The binder covered a largely helical surface of the target, a DUF2203 family protein from a Poribacteria bacterium. Nonpolar patches lay among charged side chains, with a loop at one side and a short strand at the other. Nothing was measured in a lab: structures were predicted, and each effect was judged by a computed score.

Target: MEEKRYFTVEDANACLPKIKPDIFALQEIREDLEKLHGELKPFIESIPSNGGHKKTLSLMHAGDEFRKIVKRIESHGCHLKGLDPPLLDFPHIRDGKEVYLCWRFGEDEIRFWHEIDSGFSGRKPL

Starting binder: GLSKEERKEMYKIVDKFFFKMLDLAKQIEKNKDSKKYDELIKKYLKTFVQIPPKYLDRLLFVMLKYEKQ

A model of the two together, with the target as the first chain:
Amino acid sequence: MEEKRYFTVEDANACLPKIKPDIFALQEIREDLEKLHGELKPFIESIPSNGGHKKTLSLMHAGDEFRKIVKRIESHGCHLKGLDPPLLDFPHIRDGKEVYLCWRFGEDEIRFWHEIDSGFSGRKPL
Amino acid sequence: GLSKEERKEMYKIVDKFFFKMLDLAKQIEKNKDSKKYDELIKKYLKTFVQIPPKYLDRLLFVMLKYEKQ
Repeated sequence: MEEKRYFTVEDANACLPKIKPDIFALQEIREDLEKLHGELKPFIESIPSNGGHKKTLSLMHAGDEFRKIVKRIESHGCHLKGLDPPLLDFPHIRDGKEVYLCWRFGEDEIRFWHEIDSGFSGRKPL
Repeated sequence: GLSKEERKEMYKIVDKFFFKMLDLAKQIEKNKDSKKYDELIKKYLKTFVQIPPKYLDRLLFVMLKYEKQ
């Protein structure tokens, strides 16, 4: 048996405060990687042969931390669909059909839904 | 959604850099006490800086899906 969870609008809204700290942590990791990429690119050829060790390990660690945070977010039963901006889809039943409740970073509550294959661009008001 | 052209470009970028970096990370872990270590470390960083910045968050997202197999 699958452990698939279907949310009411109220259930999804109750989860948002628990998930938002992890969304902020993901945004921080993304920003750190963008900064590191910009810092390294102009100097990559001048890095000493043994000088890239700390930065490489930091990159590998950031990947591991990112995966742990995403796994924690999705353990609530929702799906993280993007990072720019962060988007969450919550499985939901509407008129006997499976759909997604849709949340975009910056929205204070769930106000939209979309069909499984239409995504954010196809979202409709509740 | 992404256009078909945008998806095709994204898949090429994801495959090229993701699998190369994954392979290098495995080699780094296996060669911690090896003379190859410094070479592998620098190769990993060079690969990272070649990623177009607009695909960095997508690279992270693909890493999640790969780990779930």

The starting minibinder, 69 residues long, met the target mainly through its second and third helices. It was the first reference, the best design so far, on which each trial was built.

## Trial 1: Positions 42, 51 and 61

K42I, I51V and F61L came together. The binder's Lys42 had hydrogen-bonded to the target's Ile47 backbone, Ile51 had a backbone bond with target His37, and Phe61 lay against target Leu80 and Lys81. The variant ranked far worse. It could not be placed reliably, so contacts offered no explanation.

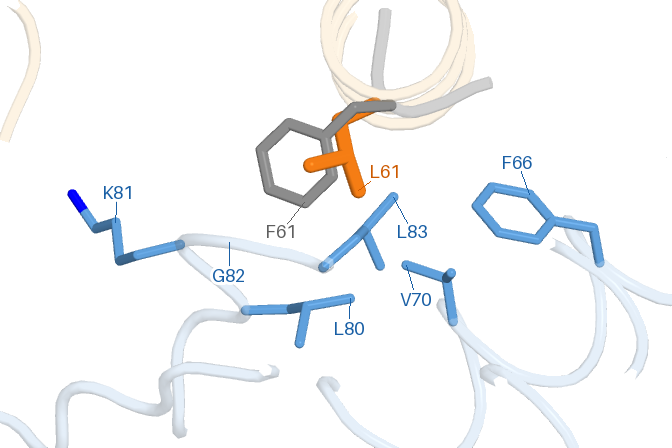
F61L near target Leu80, Lys81 and Leu83, with the old side chain gray, the new one orange and target residues blue. Dashes in these pictures mark polar contacts in a single prediction; only those that persist from model to model count as bonds in the text.

## Trial 2: Positions 38, 42, 49 and 57

D38L, K42N, V49M and D57Y replaced residues touching, respectively, the target's Ser49, Ile47, the patch around Leu40, and Arg30 with Leu83. This design came out far behind in the prediction. Its placement was also uncertain, leaving the cause open.

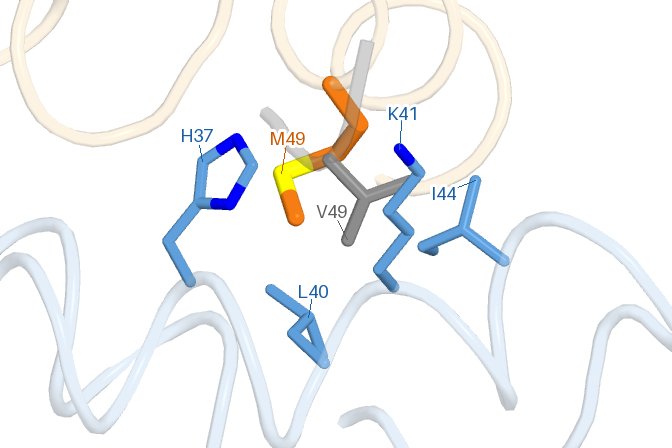
V49M beside target His37, Leu40, Lys41 and Ile44.

## Trial 3: Position 56

L56K put a charge where leucine had rested on the target's Glu34 and His37. The modelled interaction got weaker. Lysine formed a salt bridge with Glu34, but the binder's Phe48 and Ile51 lost their backbone bonds with His37. An exposed ion pair probably could not replace leucine's packing.

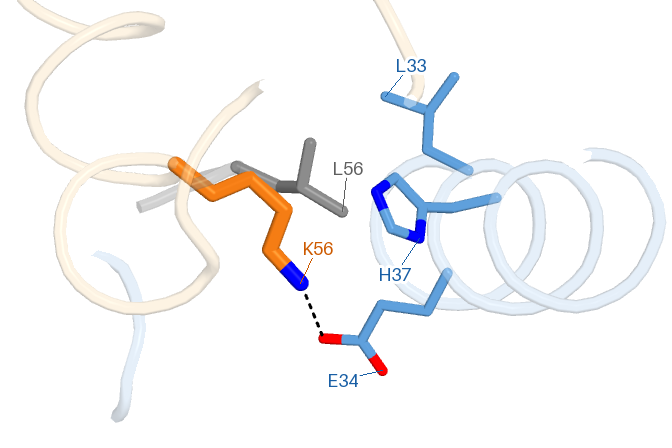
L56K with target Leu33, Glu34 and His37.

## Trial 4: Position 61

F61L, alone this time, removed the ring lying against the target's Leu80 and Lys81. Predicted affinity increased greatly, making this the reference. Leucine reached target Leu83, as did the binder's Leu60, while binder Leu45 gained target Leu40. The smaller side chain probably let the helices settle better, although the same swap had not rescued trial 1.

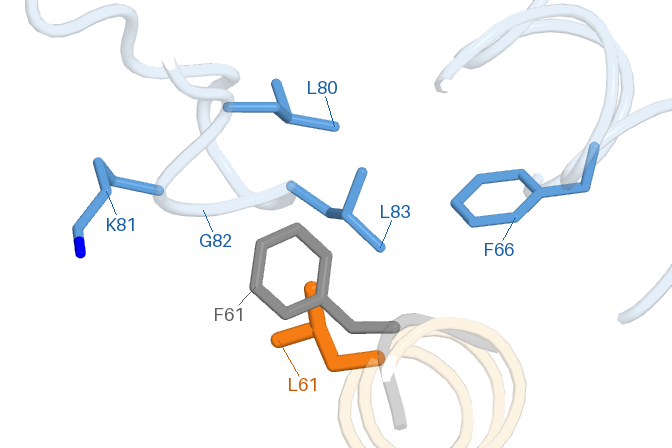
F61L among target Phe66, Leu80, Lys81 and Leu83.

## Trial 5: Positions 37, 41, 46 and 68

The swaps were Y37Q, I41V, K46F and K68H. Binder Tyr37 had hydrogen-bonded to target His53, and Ile41 touched target Gly52, His53 and Thr56. Lys46 and Lys68 formed salt bridges with target Glu45 and Glu74. The variant was inferior by the score. Valine kept its neighbours, but both bridges and the tyrosine's bond vanished, losses that may have outweighed a new bond from binder Asp38 to His53.

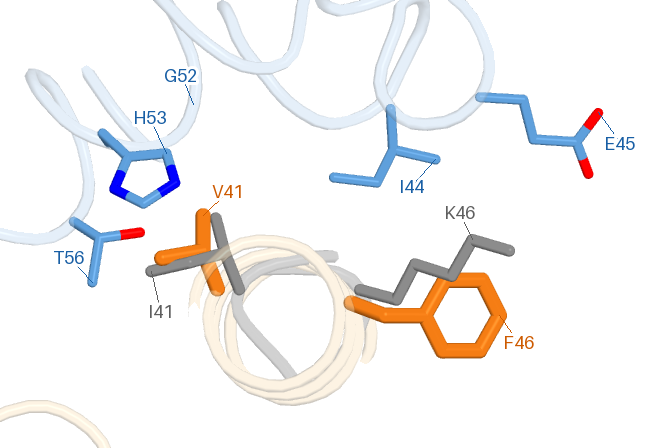
I41V and K46F near target Ile44, Glu45, His53 and Thr56.

## Trial 6: Positions 41, 42 and 64

I41L, K42I and L64A were combined. Binder Ile41 sat against target Gly52, His53 and Thr56, Lys42 only grazed the loop around target Ile47, and Leu64 touched target Phe66, Arg67 and Val70. The design came out ahead in the prediction and became the reference.

The new Ile42 nestled against target Ile47, Pro48 and Gly52, Leu41 made a backbone bond with Thr56, and Ala64 kept leucine's partners. Better nonpolar coverage of the loop plausibly helped, though no swap was isolated.

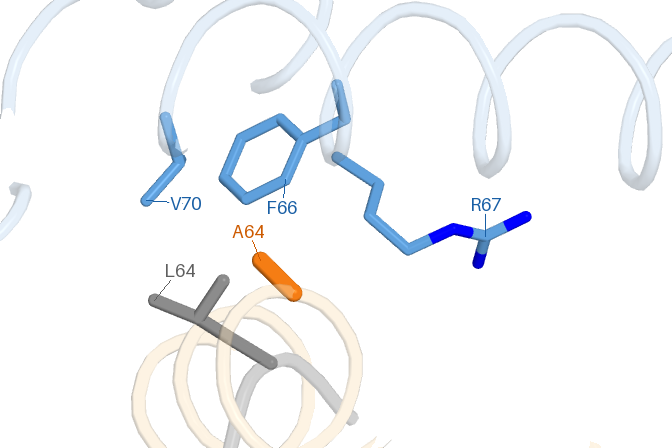
L64A facing target Phe66, Arg67 and Val70.

## Trial 7: Positions 42, 65 and 67

I42L, K65H and E67L altered the binder's loop-facing isoleucine, a lysine paired with target Glu74, and a glutamate brushing target Arg67. Predicted affinity decreased sharply. The binder shifted, carrying Leu42 over to target Phe66 and Leu80, and His65 found no steady partner. Changed branching at 42 or the lost salt bridge may have unsettled it.

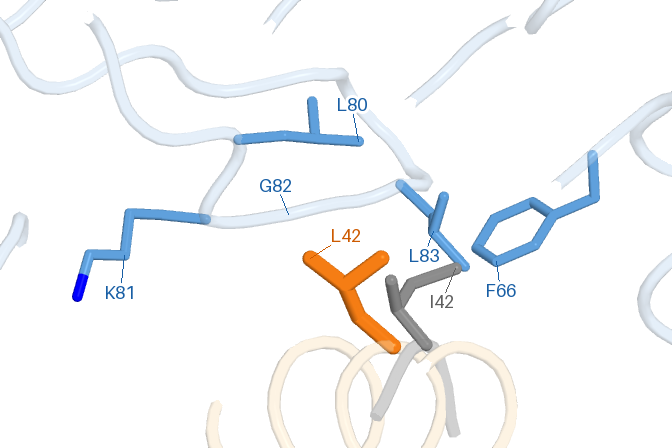
I42L near target Phe66, Leu80 and Leu83, with the old binder laid onto the new pose.

## Trial 8: Positions 42, 61 and 64

I42K and L61F restored starting residues, and A64F added a ring. The outgoing residues had touched, respectively, the target's Ile47 loop, Leu80 with Leu83, and Phe66, Arg67 and Val70. The modelled interaction became much weaker. Lys42 hardly reached the target, Phe64 moved toward target Leu33 and Gly63, and binder Leu60 lost target Phe66. Crowding by two rings and poorer loop coverage were both plausible causes.

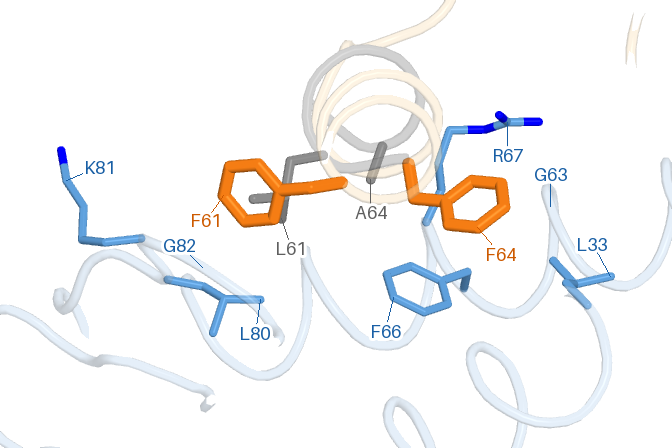
L61F and A64F with target Leu33, Gly63, Phe66 and Leu80.

## Trial 9: Positions 51, 53, 60 and 67

This trial made I51M, P53F, L60V and E67S. Binder Ile51 and Pro53 had met target His37, Leu60 spanned target Leu33, Phe66 and Leu83, and Glu67 skimmed target Arg67. The result was far inferior by the score. Val60 retained only Phe66, suggesting it was too short, but Phe53 may also have disturbed the surroundings of His37, which binder Leu56 no longer touched.

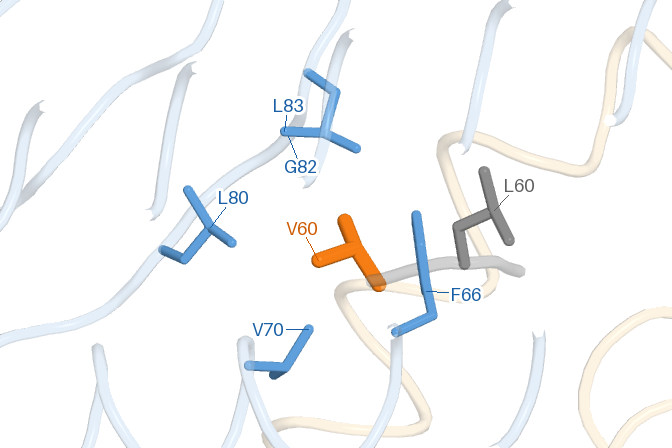
L60V near target Phe66 and Leu83, with the old binder laid onto the new pose.

## Trial 10: Position 49

V49A trimmed a valine that touched the target's Leu40, Lys41 and Ile44 and made backbone bonds with His37 and Lys41. Predicted affinity was essentially unchanged, and the reference stayed. Alanine lost Lys41 but kept the rest, so the extra bulk seemed dispensable.

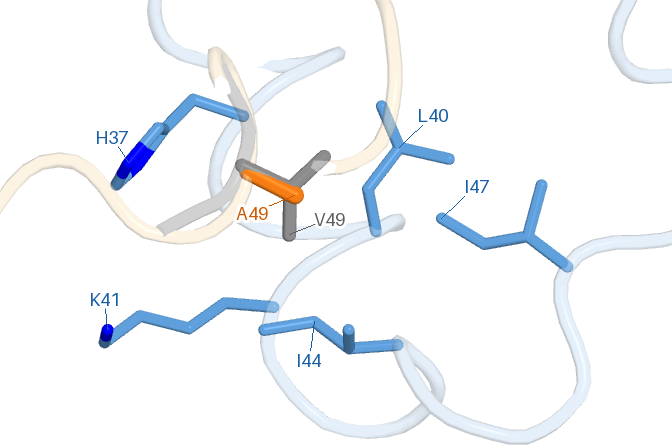
V49A beside target His37, Leu40, Lys41 and Ile44.

## Trial 11: Positions 28, 63 and 68

I28K, M63F and K68M replaced an isoleucine on target Met60, a methionine on target Gly63, and a lysine by then lacking a steady partner. The variant ranked far worse. Phe63 added contact with target Arg67, but Lys28 left Met60. Losing that nonpolar contact or accommodating the ring may have been costly.

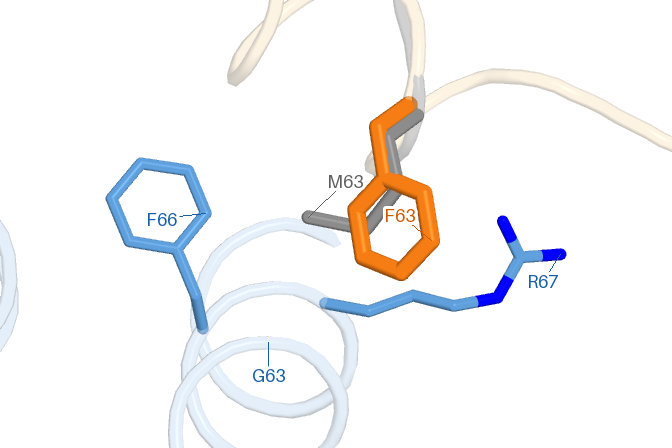
M63F against target Gly63, Phe66 and Arg67.

## Trial 12: Position 68

K68N changed only that unpartnered lysine. The two designs finished about level in the prediction, so the reference stood. Asparagine made no lasting contact either, consistent with a position contributing little.

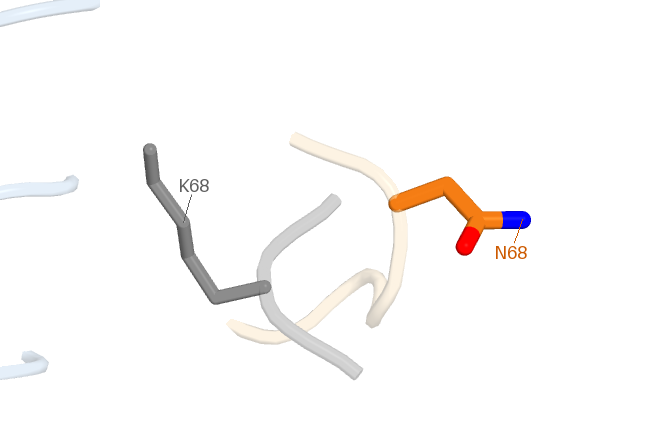
K68N, with the old binder laid onto the new pose and no target residue close enough to draw.

## Trial 13: Positions 46, 63 and 67

K46R, M63L and E67N involved a lysine lying along target Ile44, Ile47 and Pro48, the methionine on target Gly63, and the glutamate near target Arg67. The modelled interaction held steady, and the swaps were not kept. Arg46 only skimmed the loop, while binder Leu63 and Phe48 gained backbone bonds with target Arg67 and His37, perhaps balancing the loss.

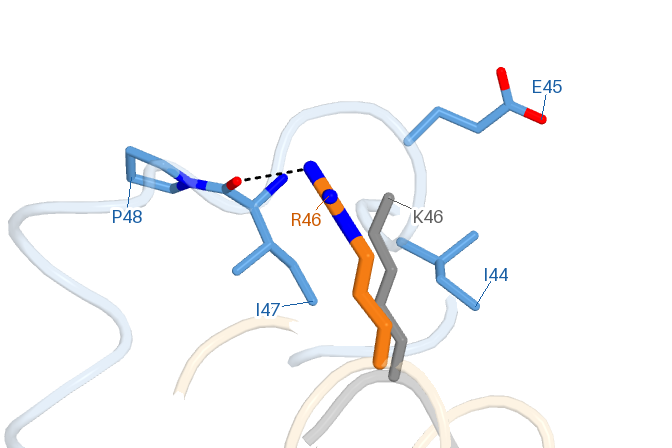
K46R alongside target Ile44, Glu45, Ile47 and Pro48.

## Trial 14: Positions 49, 50, 51 and 53

V49A, Q50A, I51V and P53S reduced bulk around the turn between the binder's second and third helices. Val49 and Gln50 had touched target Ile44, while Ile51 and Pro53 met target His37. The design ranked better and became the reference.

Ala49 and Val51 each made backbone bonds with both His37 and Lys41 of the target, whereas Ala50 and Ser53 made only light contact. Since V49A alone had been neutral, the gain probably needed other swaps, perhaps to let the backbone approach more closely.

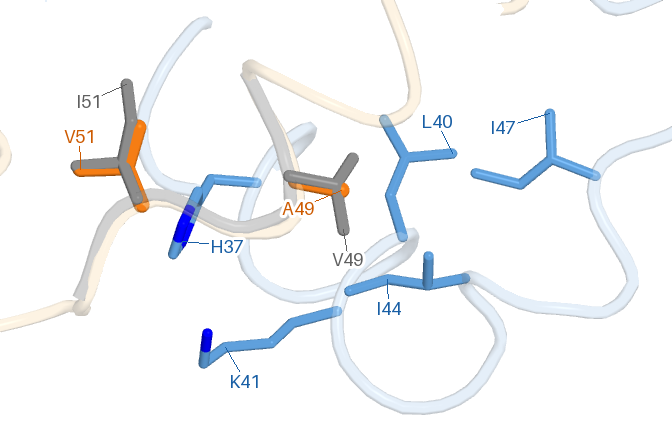
V49A and I51V near target His37, Leu40, Lys41 and Ile44.

## Trial 15: Positions 38, 56, 60 and 67

D38V, L56E, L60M and E67M came next. Binder Asp38 had grazed target His53, Leu56 rested on target Glu34 and His37, Leu60 spanned its nonpolar patch, and Glu67 now paired with target Lys71. Predicted affinity decreased steeply. No dependable placement emerged, so repulsion between the new Glu56 and target Glu34 remained only a guess.

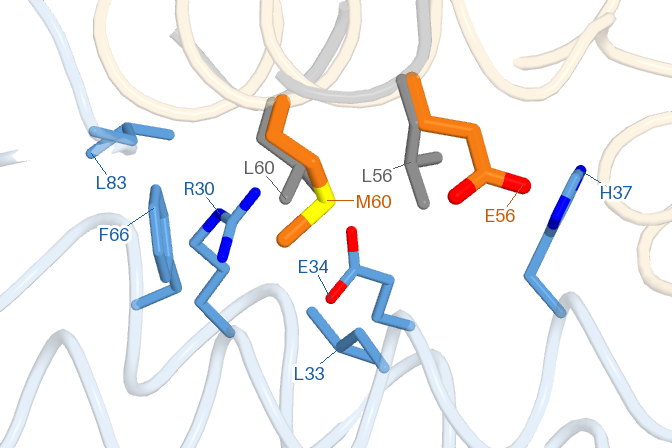
L60M and L56E near target Leu33, Glu34, His37 and Phe66, with the variant laid onto the earlier design's pose.

## Trial 16: Positions 42, 60, 66 and 67

I42L, L60R, Y66N and E67L changed residues that met, respectively, the target's Ile47 loop, the Phe66 patch, Arg67 and Lys71. The variant came out far behind in the prediction. It docked differently, with Arg60 paired to target Asp64 and Leu42 again near Phe66. Arginine probably suited the nonpolar patch poorly, though I42L and E67L had also accompanied the shift in trial 7.

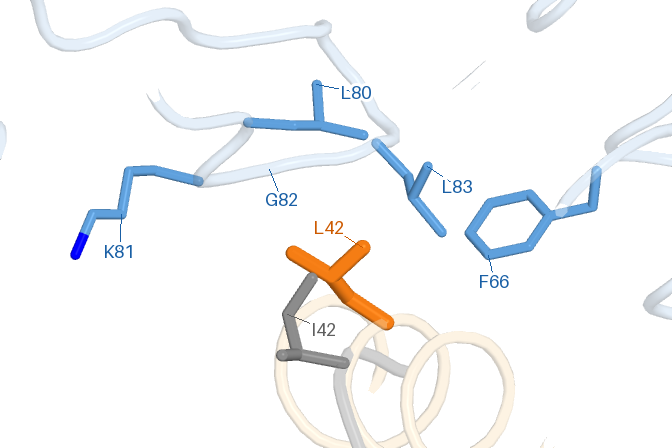
I42L near target Phe66, Leu80 and Leu83, with the old binder laid onto the new pose.

## Trial 17: Positions 33, 34 and 63

D33G and S34T altered loop residues without steady target contact, and M63A shortened a residue whose backbone bonded to target Arg67. The variant ranked about equally and was not adopted. Alanine preserved the bond, which evidently needed no long side chain.

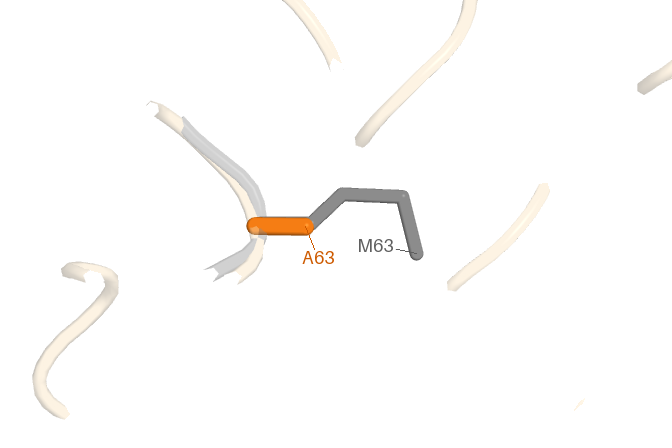
M63A, with no target residue close enough to draw.

## Trial 18: Positions 47, 58 and 68

T47V, R58E and K68N all replaced residues lacking a regular target partner. By the score the design was comparable, and the reference remained. The new residues stayed unengaged too, which probably explained why even a charge reversal was tolerated.

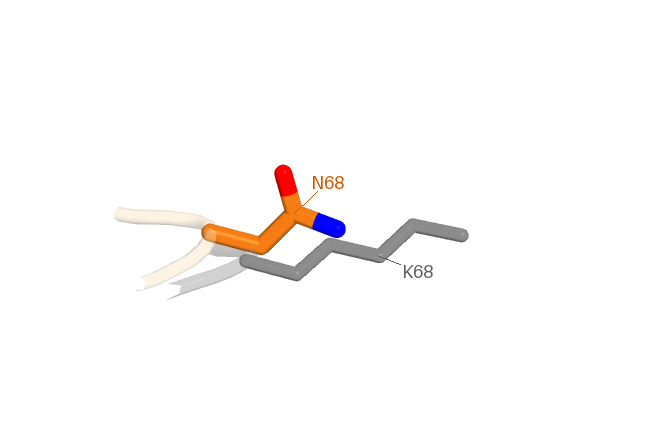
K68N, with no target residue near enough to show.

## What the target wants

The best design was that of trial 14, far ahead of the start in the prediction, with a confidently modelled interface. It carried I41L, K42I, V49A, Q50A, I51V, P53S, F61L and L64A.

Final binder: GLSKEERKEMYKIVDKFFFKMLDLAKQIEKNKDSKKYDELLIKYLKTFAAVPSKYLDRLLLVMAKYEKQ

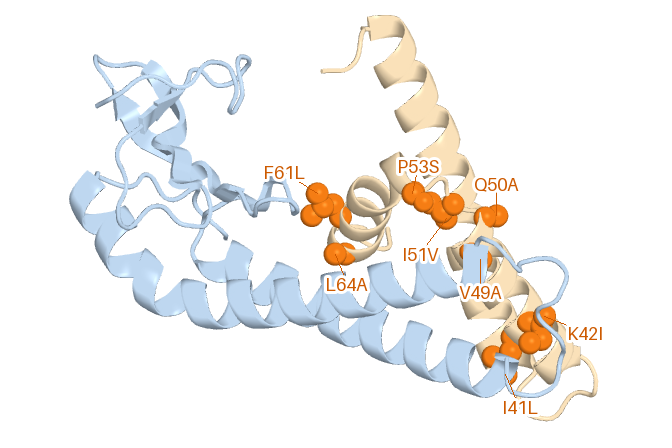
The final complex, with the target pale blue, the binder pale orange and side chains that differ from the start as orange spheres.

The predictions favored a nonpolar core of well-fitted side chains. On the binder's second helix, Leu41, Ile42 and Leu45 covered the target from Ile47 to Thr56, while Tyr44 and Phe48 lay against target Leu59. On the third, they favored leucine at 56 against target Glu34 and His37, and at 60 and 61 around target Leu83. The single-swap evidence was clearest at 56 and 61; the other preferences rested on grouped swaps or contacts alone.

Small residues suited the turn at 49 to 53, where the backbone bonded to target His37 and Lys41, and alanine sufficed at 64. At the rim, binder Asp57, Lys65 and Glu67 paired with target Arg30, Glu74 and Lys71.

The predictions argued against lysine at 56 and phenylalanine at 61. Less certainly, they disfavored leucine at 42, a charge at 28, replacing Leu60, and rings at 53, 63 or 64.